A minibinder against a Planctomycetota nucleotidyltransferase domain

An arginine on a strand of our target offers a binder two things at once: a long side chain to lean against and a partner to hydrogen-bond with. The rest of the site is mostly helices and loops, with aromatic rings set among charged residues. The target is a nucleotidyltransferase domain-containing protein from Planctomycetota, possibly just one domain of it.

Target sequence: MVRALYTQDMQTFDRTTPDTVSGPQGPKPVDRQQLAAVLEPIASIDFATVFGSAAEGIVRADSDLDVAVWLANGSAGNGDLLVDIVGRIEEAFAVTCDLTVLNTAGIVLRHEALKGRILFVRPGREESFSDFYARTCADYEDLMAWRTRQLAYRGYGCPSTVS

Our starting minibinder has 82 residues: MSKEEKYREIQAYLASRLPRQQEEIEDPQLNSLISSVFMELFSFVALSSDLDPDEVFEEVVKFIEKFDEFLEKNAGYKPPKN

Predicted starting complex, target first:
Amino acid sequence: MVRALYTQDMQTFDRTTPDTVSGPQGPKPVDRQQLAAVLEPIASIDFATVFGSAAEGIVRADSDLDVAVWLANGSAGNGDLLVDIVGRIEEAFAVTCDLTVLNTAGIVLRHEALKGRILFVRPGREESFSDFYARTCADYEDLMAWRTRQLAYRGYGCPSTVS
Amino acid sequence: MSKEEKYREIQAYLASRLPRQQEEIEDPQLNSLISSVFMELFSFVALSSDLDPDEVFEEVVKFIEKFDEFLEKNAGYKPPKN
């Protein structure tokens, strides 16, 4: 299974120079090292990612910076902390930040956050990050299998070319 | 070591490897490929819990070595030695 997926992804990959995905007319792409440096001093953040269009190298003038964080025990409900995180990012980069708190996010949004780029994993939290990543991927596969069965059931009540 | 502990080591290996590869490669298309590949690896490991973890780990390592070779050829990536 892994070998089949591995071969397909790599066989279809066509390396494109940065100029095919490089800067639109909007703000300069956010420096990942600088973004990590803004967030690392906040001890409540166990790990963080940047995702969405900015992580893919596509920056639109009105696009939000999508940042995801996993917060230490009991911090996910701290609204002052969340405002502080967003404020630091928006001040440092002059962008609108769309902050995702992974602790309370649904499966699809957790999966989207992991498709991005990892900003940092706090030393000592590596096992927590690994468990979160693995559970999110497993839960997402379960969700997709469920959706496939629901679409087949609703769309194909009898044998046809569309099952 | 228990079967569960061995699977956690495989997950830890993948989780430690992913940020290192993303740090070395600035190309967004290659980074998207890295993310996709690792998500498929994590899914494979998660869905293989009834298999021999030593065999699963050997397959994961072989896959990562081939992926490193692919990245070297296509991006000048230097595999981590640590």
């Amino acid at each position: 299974m892994v070998r089949a997926l591995y071969t397909q992804d790599m066989q279809t990959f066509d390396r494109t120079t940065p100029d095919t995905v490089s800067g639109p007319q909007g703000p300069k792409p956010v420096d990942r090292q600088q973004l990590a440096a803004v967030l690392e001093p906040i001890a409540s953040i166990d790990f963080a990612t940047v995702f969405g269009s900015a992580a893919e190298g596509i920056v639109r003038a009105d696009s939000d910076l999508d940042v995801a964080v996993w917060l230490a025990n009991g911090s996910a409900g701290n609204g002052d902390l969340l405002v502080d995180i967003v404020g630091r990012i928006e001040e440092a980069f002059a962008v609108t930040c769309d902050l995702t708190v992974l602790n309370t996010a649904g499966i699809v949004l957790r999966h989207e956050a992991l498709k991005g780029r990892i900003l940092f994993v706090r030393p000592g939290r590596e096992e927590s990050f690994s468990d979160f990543y693995a559970r999110t991927c497993a839960d997402y596969e379960d969700l997709m299998a469920w959706r496939t069965r629901q679409l087949a059931y609703r769309g194909y009540g009898c044998p046809s070319t569309v099952s | 070591m228990s079967k569960e502990e061995k699977y956690r080591e495989i997950q830890a290996y993948l989780a430690s490897r992913l940020p290192r590869q993303q740090e070395e490669i600035e190309d967004p298309q290659l980074n998207s490929l890295i993310s996709s590949v690792f998500m498929e690896l994590f899914s494979f490991v998660a869905l293989s819990s009834d298999l021999d973890p030593d065999e699963v780990f050997e397959e994961v390592v072989k896959f990562i070595e081939k992926f490193d070779e692919f990245l070297e050829k296509n991006a000048g990536y230097k595999p981590p030695k640590n």

Every structure and outcome here comes from computation, with no assay behind it.

The binder's first helix lies against target Ile118, Phe129 and Tyr133, and the following loop meets that arginine, Arg117. Its second helix reaches target Phe13, Lys115 and Tyr133, while its third covers target Tyr6, Met10 and Phe13. Mutations are always in the binder, and each mutant is compared with its parent, the best design so far.

Does the E23D and F70L mutant gain or lose affinity? It is predicted to lose affinity. In the parent, Glu23 only grazes target Arg32, whereas binder Phe70 rests on target Met10 and Phe13. The mutant cannot be placed reliably, so we have no new contacts to read. Losing an aromatic partner for target Phe13 is a plausible cause, though the mutations are not separated.

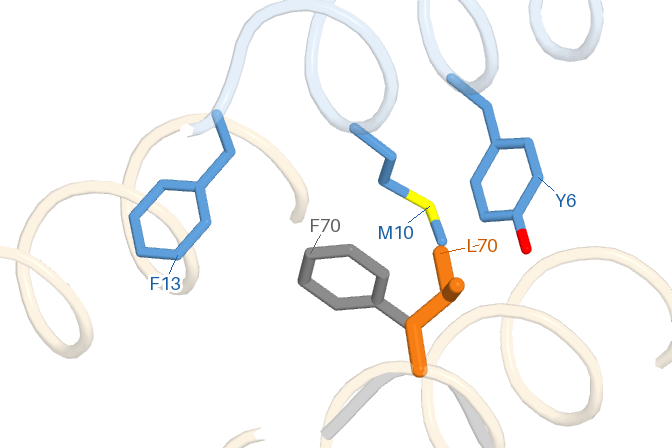
F70L is laid onto the parent's pose, with the old side chain gray, the new one orange, and target Tyr6, Met10 and Phe13 blue. In every panel, a dashed line is a polar contact in that particular model; the text follows the consensus of the predictions, so the two can differ.

If we introduce P28Q, F38L and F70E, should the binder improve? No, expect a decline. The parent's Pro28 sits against target Glu56, and its Phe38 brushes target Tyr133. No dependable pose emerges for the mutant. Glutamate at binder position 70 would bring a charge to the oily patch at target Met10 and Phe13, which seems a poor match.

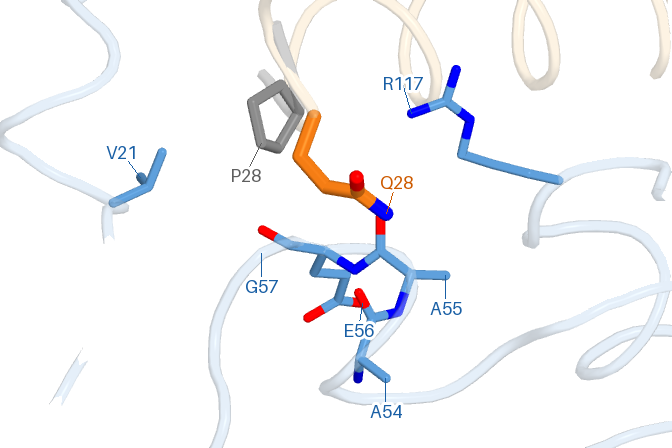
P28Q is overlaid on the parent's pose near target Ala55, Glu56 and Arg117.

Do P28I and A75R sacrifice binding strength? Yes, predicted strength falls. The mutations replace the proline against target Glu56 and an alanine just within reach of target Arg15, and the binding geometry becomes uncertain. Proline may help start the binder's second helix, and the new arginine may repel the target's.

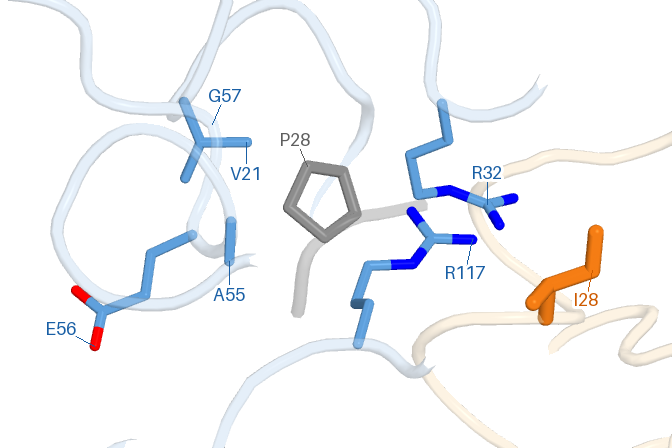
P28I is superimposed on the parent's pose beside target Arg32, Glu56 and Arg117.

Do L30W, L33H and F63V hurt or help? They hurt predicted binding. Both parent leucines touch target Phe13, with binder Leu33 also meeting target Asp9, while binder Phe63 covers target Val2 and Tyr6. Several hydrophobic contacts are altered together, and without a trustworthy pose we cannot tell which matters.

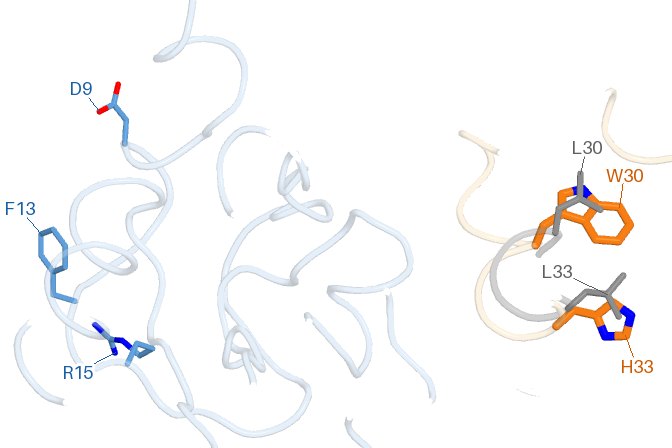
L33H and L30W appear with target Asp9, Phe13 and Arg15.

How would you characterise binding after A12L, S35N and K66I? Predicted binding improves greatly, and this mutant becomes the parent. Where binder Ala12 hardly reached target Ser130, leucine lies against target Glu126 and Glu127 and makes a backbone hydrogen bond with that serine. Binder Asn35 keeps the hydrogen bonds to the backbone of target Lys115 and Gly116. Binder Ile66 still touches target Tyr6, though the backbone hydrogen bond there is gone. Elsewhere, binder Asn31 gains a bond to the backbone of target Gly116, and binder Phe63 reaches target Leu5. Fuller packing by the first helix is an attractive explanation, but the credit belongs to the set.

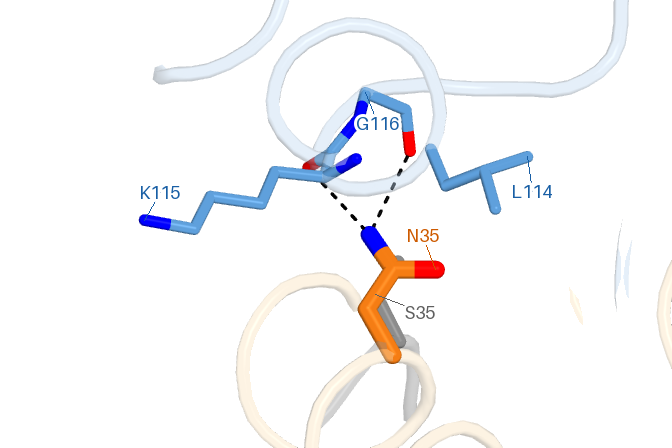
S35N is shown beside target Leu114, Lys115 and Gly116.

Is affinity gained or lost with Q11E, L33F and F70Y? A great deal of predicted affinity is lost. The parent's Gln11 contacts target Ser130 and Ala134, and its Leu33 and Phe70 share target Phe13. The mutant finds no convincing placement. Perhaps the larger side chains crowd that ring, or the added acid suits an already acidic target helix poorly.

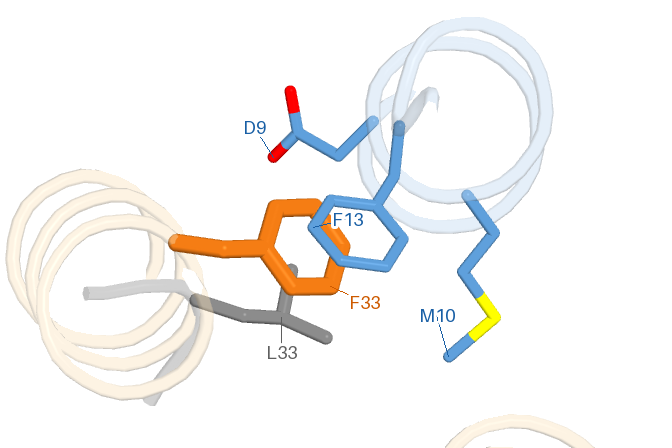
L33F is drawn with target Asp9, Met10 and Phe13.

Should we expect S43T and F63A to improve the binder? Yes, improvement is expected, and both are carried forward. Binder Thr43 touches target Glu141 as serine did. Binder Phe63 spanned target Val2, Leu5, Tyr6 and Met10, and alanine keeps only the tyrosine, which binder Ile66 now leaves. Yet the second helix gains: its Leu33 reaches target Met10, its Ser36 hydrogen-bonds to target Asp9, and its Glu40 bonds to the backbone of target Tyr6. Removing a bulky ring may let the neighbouring helix settle more closely, although valine here, in different company, brought no gain.

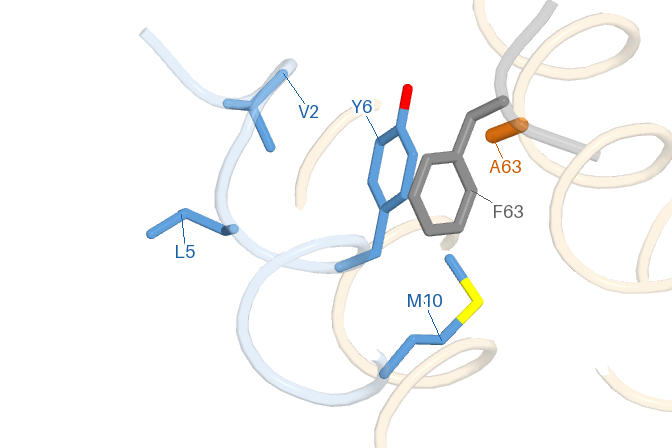
F63A is seen against target Val2, Leu5, Tyr6 and Met10.

Is binding strength sacrificed by D27L, P28A and F38N? Yes, the predicted loss is large. The parent's Pro28 meets target Glu56, while its Asp27 and Phe38 lightly touch target Arg117 and Tyr133, respectively. None of the replacements holds a consistent contact. The binder shifts, and its Glu26 loses both a salt bridge to target Arg32 and a backbone bond with target Arg117. Its Asn31 also lets go of target Gly116. The replaced residues may shape the binder so that their neighbours can engage.

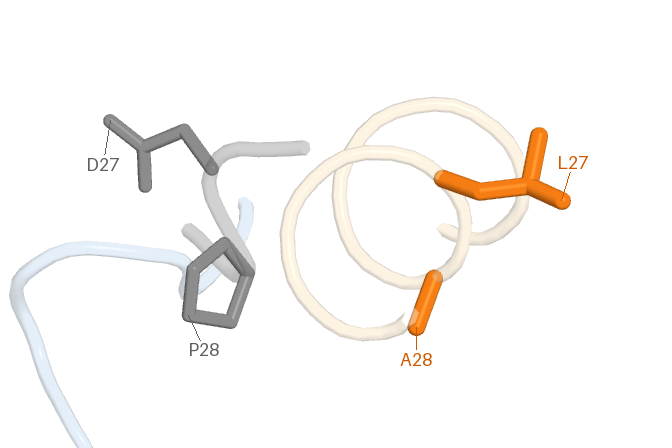
P28A and D27L are shown with the old binder laid onto the new pose and no target residue close enough to draw.

Would you say N35S and F42W hurt or help? They hurt modelled binding badly. Serine at binder position 35 makes the same contacts as asparagine. Binder Phe42 lies on target Tyr133, Ala134 and Cys137, and tryptophan trades the cysteine for target Ser130. Binder Gln11, Leu12 and Glu26 each give up an interaction, suggesting that the bigger ring disturbs the first helix and loop, although the return to serine may also cost something.

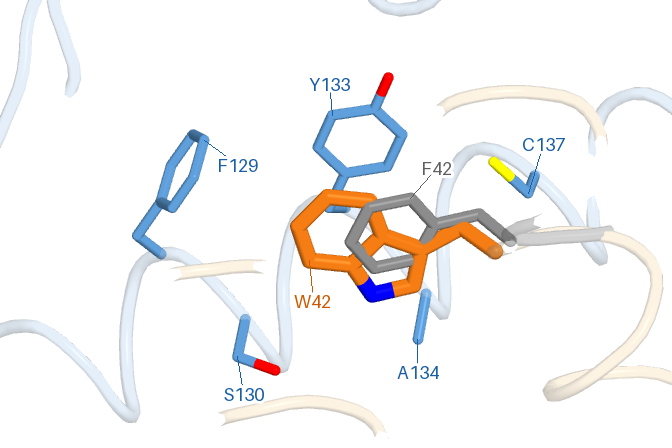
F42W appears among target Ser130, Tyr133, Ala134 and Cys137.

What is the binding outcome of Q11F, I25V and V61E? Predicted binding is about unchanged, so the parent stays. Binder Phe11 retains contact with target Ala134 but drops the backbone bond with target Ser130. Binder Val25 preserves the backbone bond with target Arg117, and binder position 61 has no lasting target contact either way.

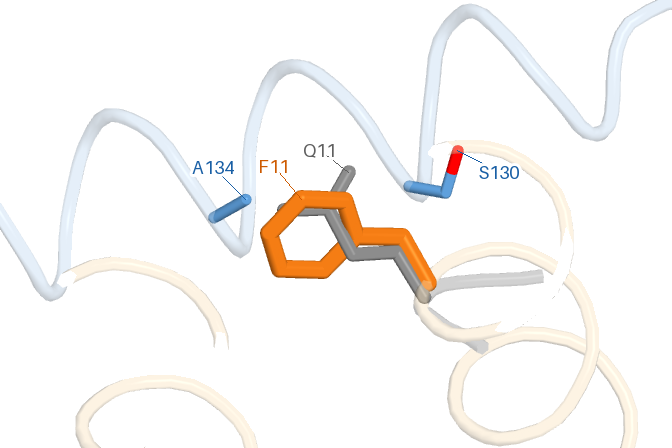
Q11F is pictured with target Ser130 and Ala134.

Does a mutant carrying L18V, D27L and F70A gain or lose affinity? Its predicted affinity falls a long way. The parent's Leu18 covers target Ile118 and Tyr133, its Phe70 covers target Met10 and Phe13, and its Asp27 just reaches target Arg117. The mutant's placement is too uncertain to give new contacts, but the shorter side chains at binder positions 18 and 70 probably leave both hydrophobic patches underfilled.

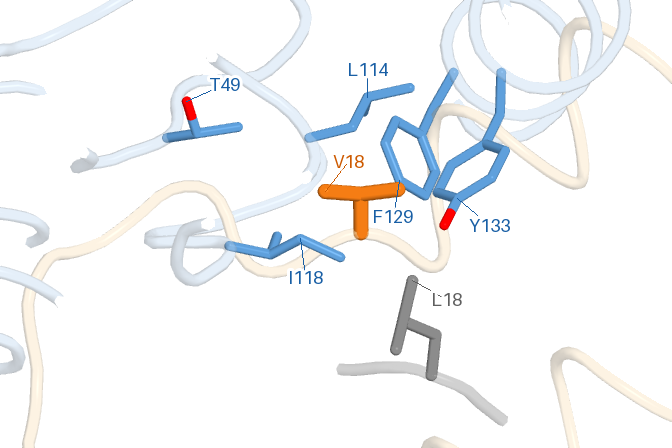
L18V is overlaid on the parent's pose among target Leu114, Ile118, Phe129 and Tyr133.

If we make I25A, Q29M and V37I, should binding improve? No, a decline is expected. These positions keep their respective partners, target Arg117, Phe13 and Tyr6, and binder Ile66 even picks up target Met10. The contacts do not explain this decline.

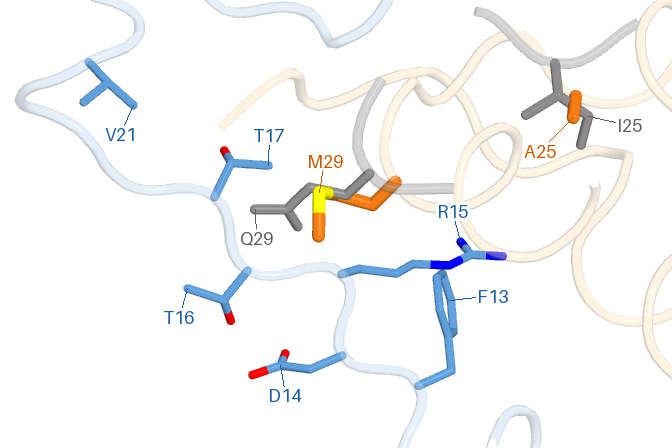
Q29M and I25A are shown with the target stretch from Phe13 to Thr17 and with target Val21.

Do L41V and F67M give up binding strength? Yes, computed strength drops. The parent's Leu41 rests on target Tyr6, but valine only skims target Val2. Its Phe67 rests on target Met10, which methionine scarcely reaches. Binder Asn31 also loses its bond to target Gly116. Thinner hydrophobic packing may be responsible, even though binder Ile66 regains target Tyr6.

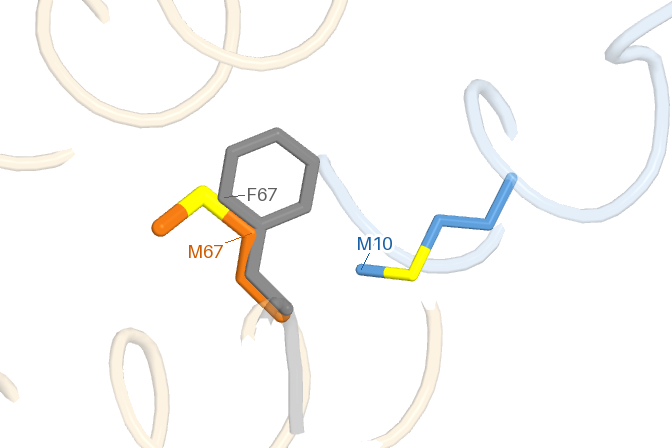
F67M is drawn beside target Met10.

Are L18Q, E26F and E40D a help or a hindrance? They greatly hinder predicted binding. In the parent, Leu18 covers target Ile118 and Tyr133, binder Glu26 pairs with target Arg32, and binder Glu40 reaches the backbone of target Tyr6. The mutant's position is unresolved, but chemistry offers suspects: a polar group on a hydrophobic patch, a missing salt bridge and a shortened reach.

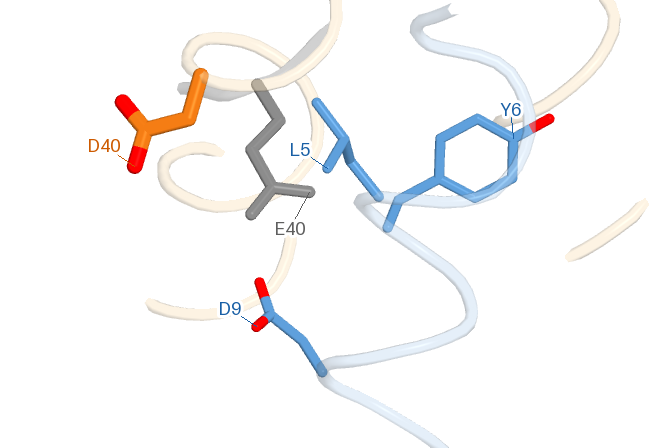
E40D is laid onto the parent's pose next to target Leu5, Tyr6 and Asp9.

How should we describe binding with L12T, E59Y and F70M? It is predicted to be impaired. Binder Tyr59 makes new packing and hydrogen bonds with target Met1 and Val2, where glutamate only brushed target Arg3 and Tyr6. However, binder Thr12 loses target Glu126 and Glu127, binder Met70 keeps target Met10 but loses Phe13, and the second helix sheds contacts with target Leu5 and Asp9. The gain at the target's tip apparently cannot cover these losses.

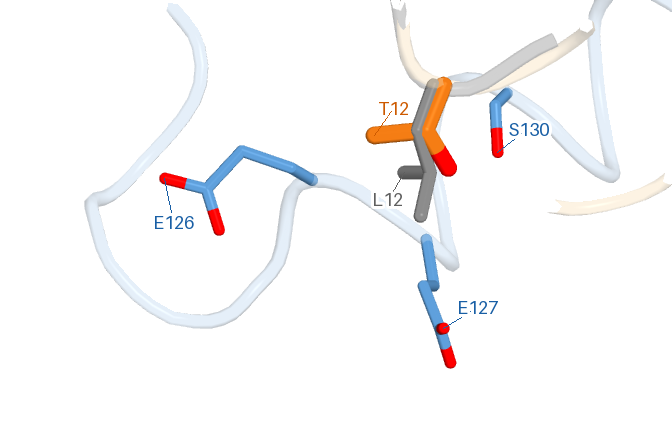
L12T appears with target Glu126, Glu127 and Ser130.

Do M39L and A63L bring a gain or a loss of affinity? A severe loss is predicted. Binder Met39 reaches target His111, Leu114, Lys115, Tyr133 and Cys137, of which leucine retains only Leu114 and Tyr133. Binder Leu63 adds target Arg3 and a backbone bond with target Tyr6, but binder Leu33 loses target Met10. A branched side chain may fit less well where flexible methionine lay, and renewed bulk at binder position 63 may also contribute.

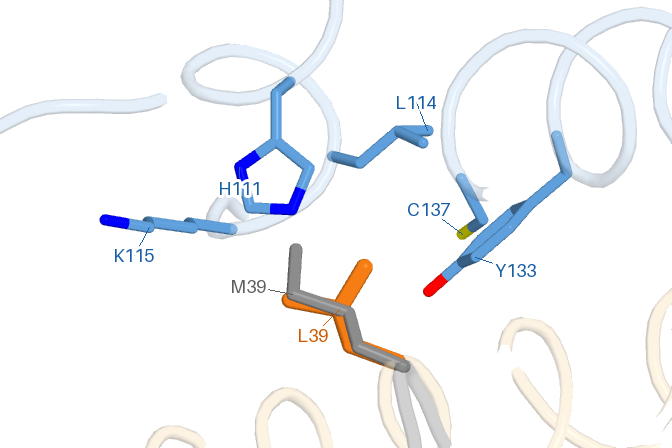
M39L is shown among target His111, Leu114, Lys115, Tyr133 and Cys137.

Would L18I, Q29K and N74E improve the binder? Yes, improvement is expected, and this mutant becomes the parent. Binder Ile18 preserves the packing on target Ile118 and Tyr133. Binder Lys29 keeps glutamine's contact with target Phe13, adds target Thr17 and hydrogen-bonds to the backbone of target Asp14. Binder position 74, without a stable partner in the old parent, forms a salt bridge with target Arg15. These additions along the target loop plausibly outweigh binder Leu33 slipping off target Met10.

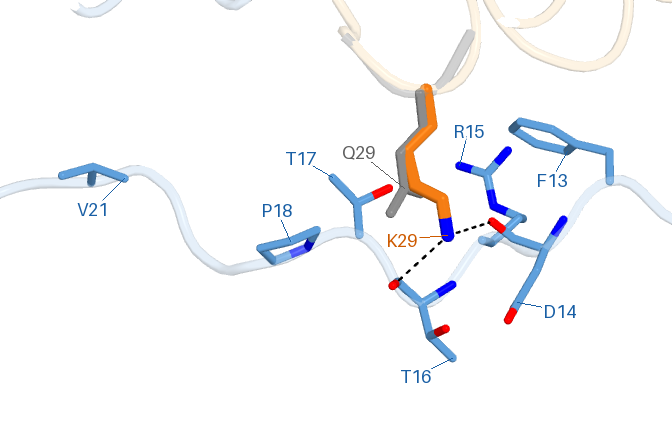
Q29K is seen beside target Phe13, Asp14, Arg15 and Thr17.

Do P19E and T43D cost binding strength? Yes, predicted strength falls steeply. Binder Glu19 keeps proline's contact with target Ile118 and adds target Val121. Binder Asp43 adds target Cys137, but puts a negative charge beside target Glu141, where neutral threonine sat. Binder Ser36, Val37 and Glu40 lose interactions with target Asp9 and Tyr6. Repulsion may unseat the second helix, though removing the proline could matter too.

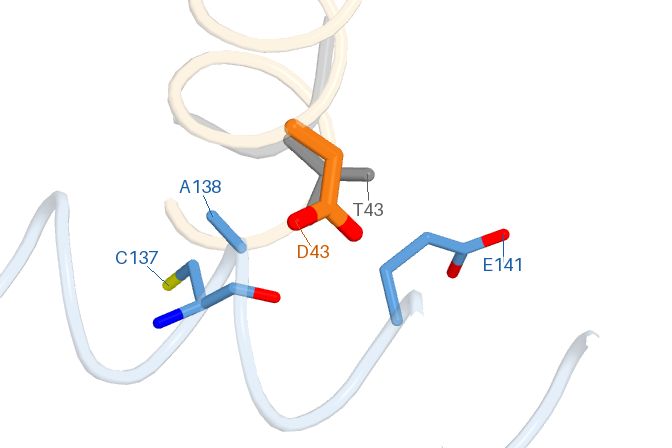
T43D is drawn with target Cys137, Ala138 and Glu141.

The best design overall carries A12L, L18I, Q29K, S35N, S43T, F63A, K66I and N74E, and is predicted to bind far better than the start.

Final sequence: MSKEEKYREIQLYLASRIPRQQEEIEDPKLNSLINSVFMELFTFVALSSDLDPDEVFEEVVKAIEIFDEFLEKEAGYKPPKN

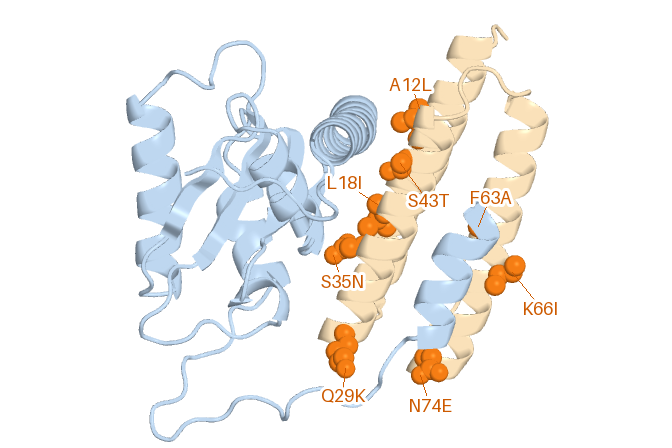
The whole final complex shows the target pale blue and the binder pale orange, with side chains that differ from the start as orange spheres.

So what does this target want from a binder? Because the mutations come in groups, each preference is an inference. The predictions favor well-fitted hydrophobic side chains around target Tyr133: leucine or isoleucine at binder position 18, methionine at 39 and phenylalanine at 42, with leucine at 12 further along that target helix. Around target Met10 and Phe13 they favor keeping binder Leu30, Leu33, Phe67 and Phe70, while a small alanine suits binder position 63 beside target Tyr6.

For polar contacts, they favor binder Glu26 and Glu74 opposite target Arg32 and Arg15, and binder Gln22, Lys29, Asn31 and Asn35 bonding to the target's backbone. Binder Pro28 seems worth keeping next to the loop that meets target Arg117. They argue against an acid facing target Glu141, a larger ring at binder position 42, a small or polar residue at binder position 18, and every replacement tried for binder Phe70.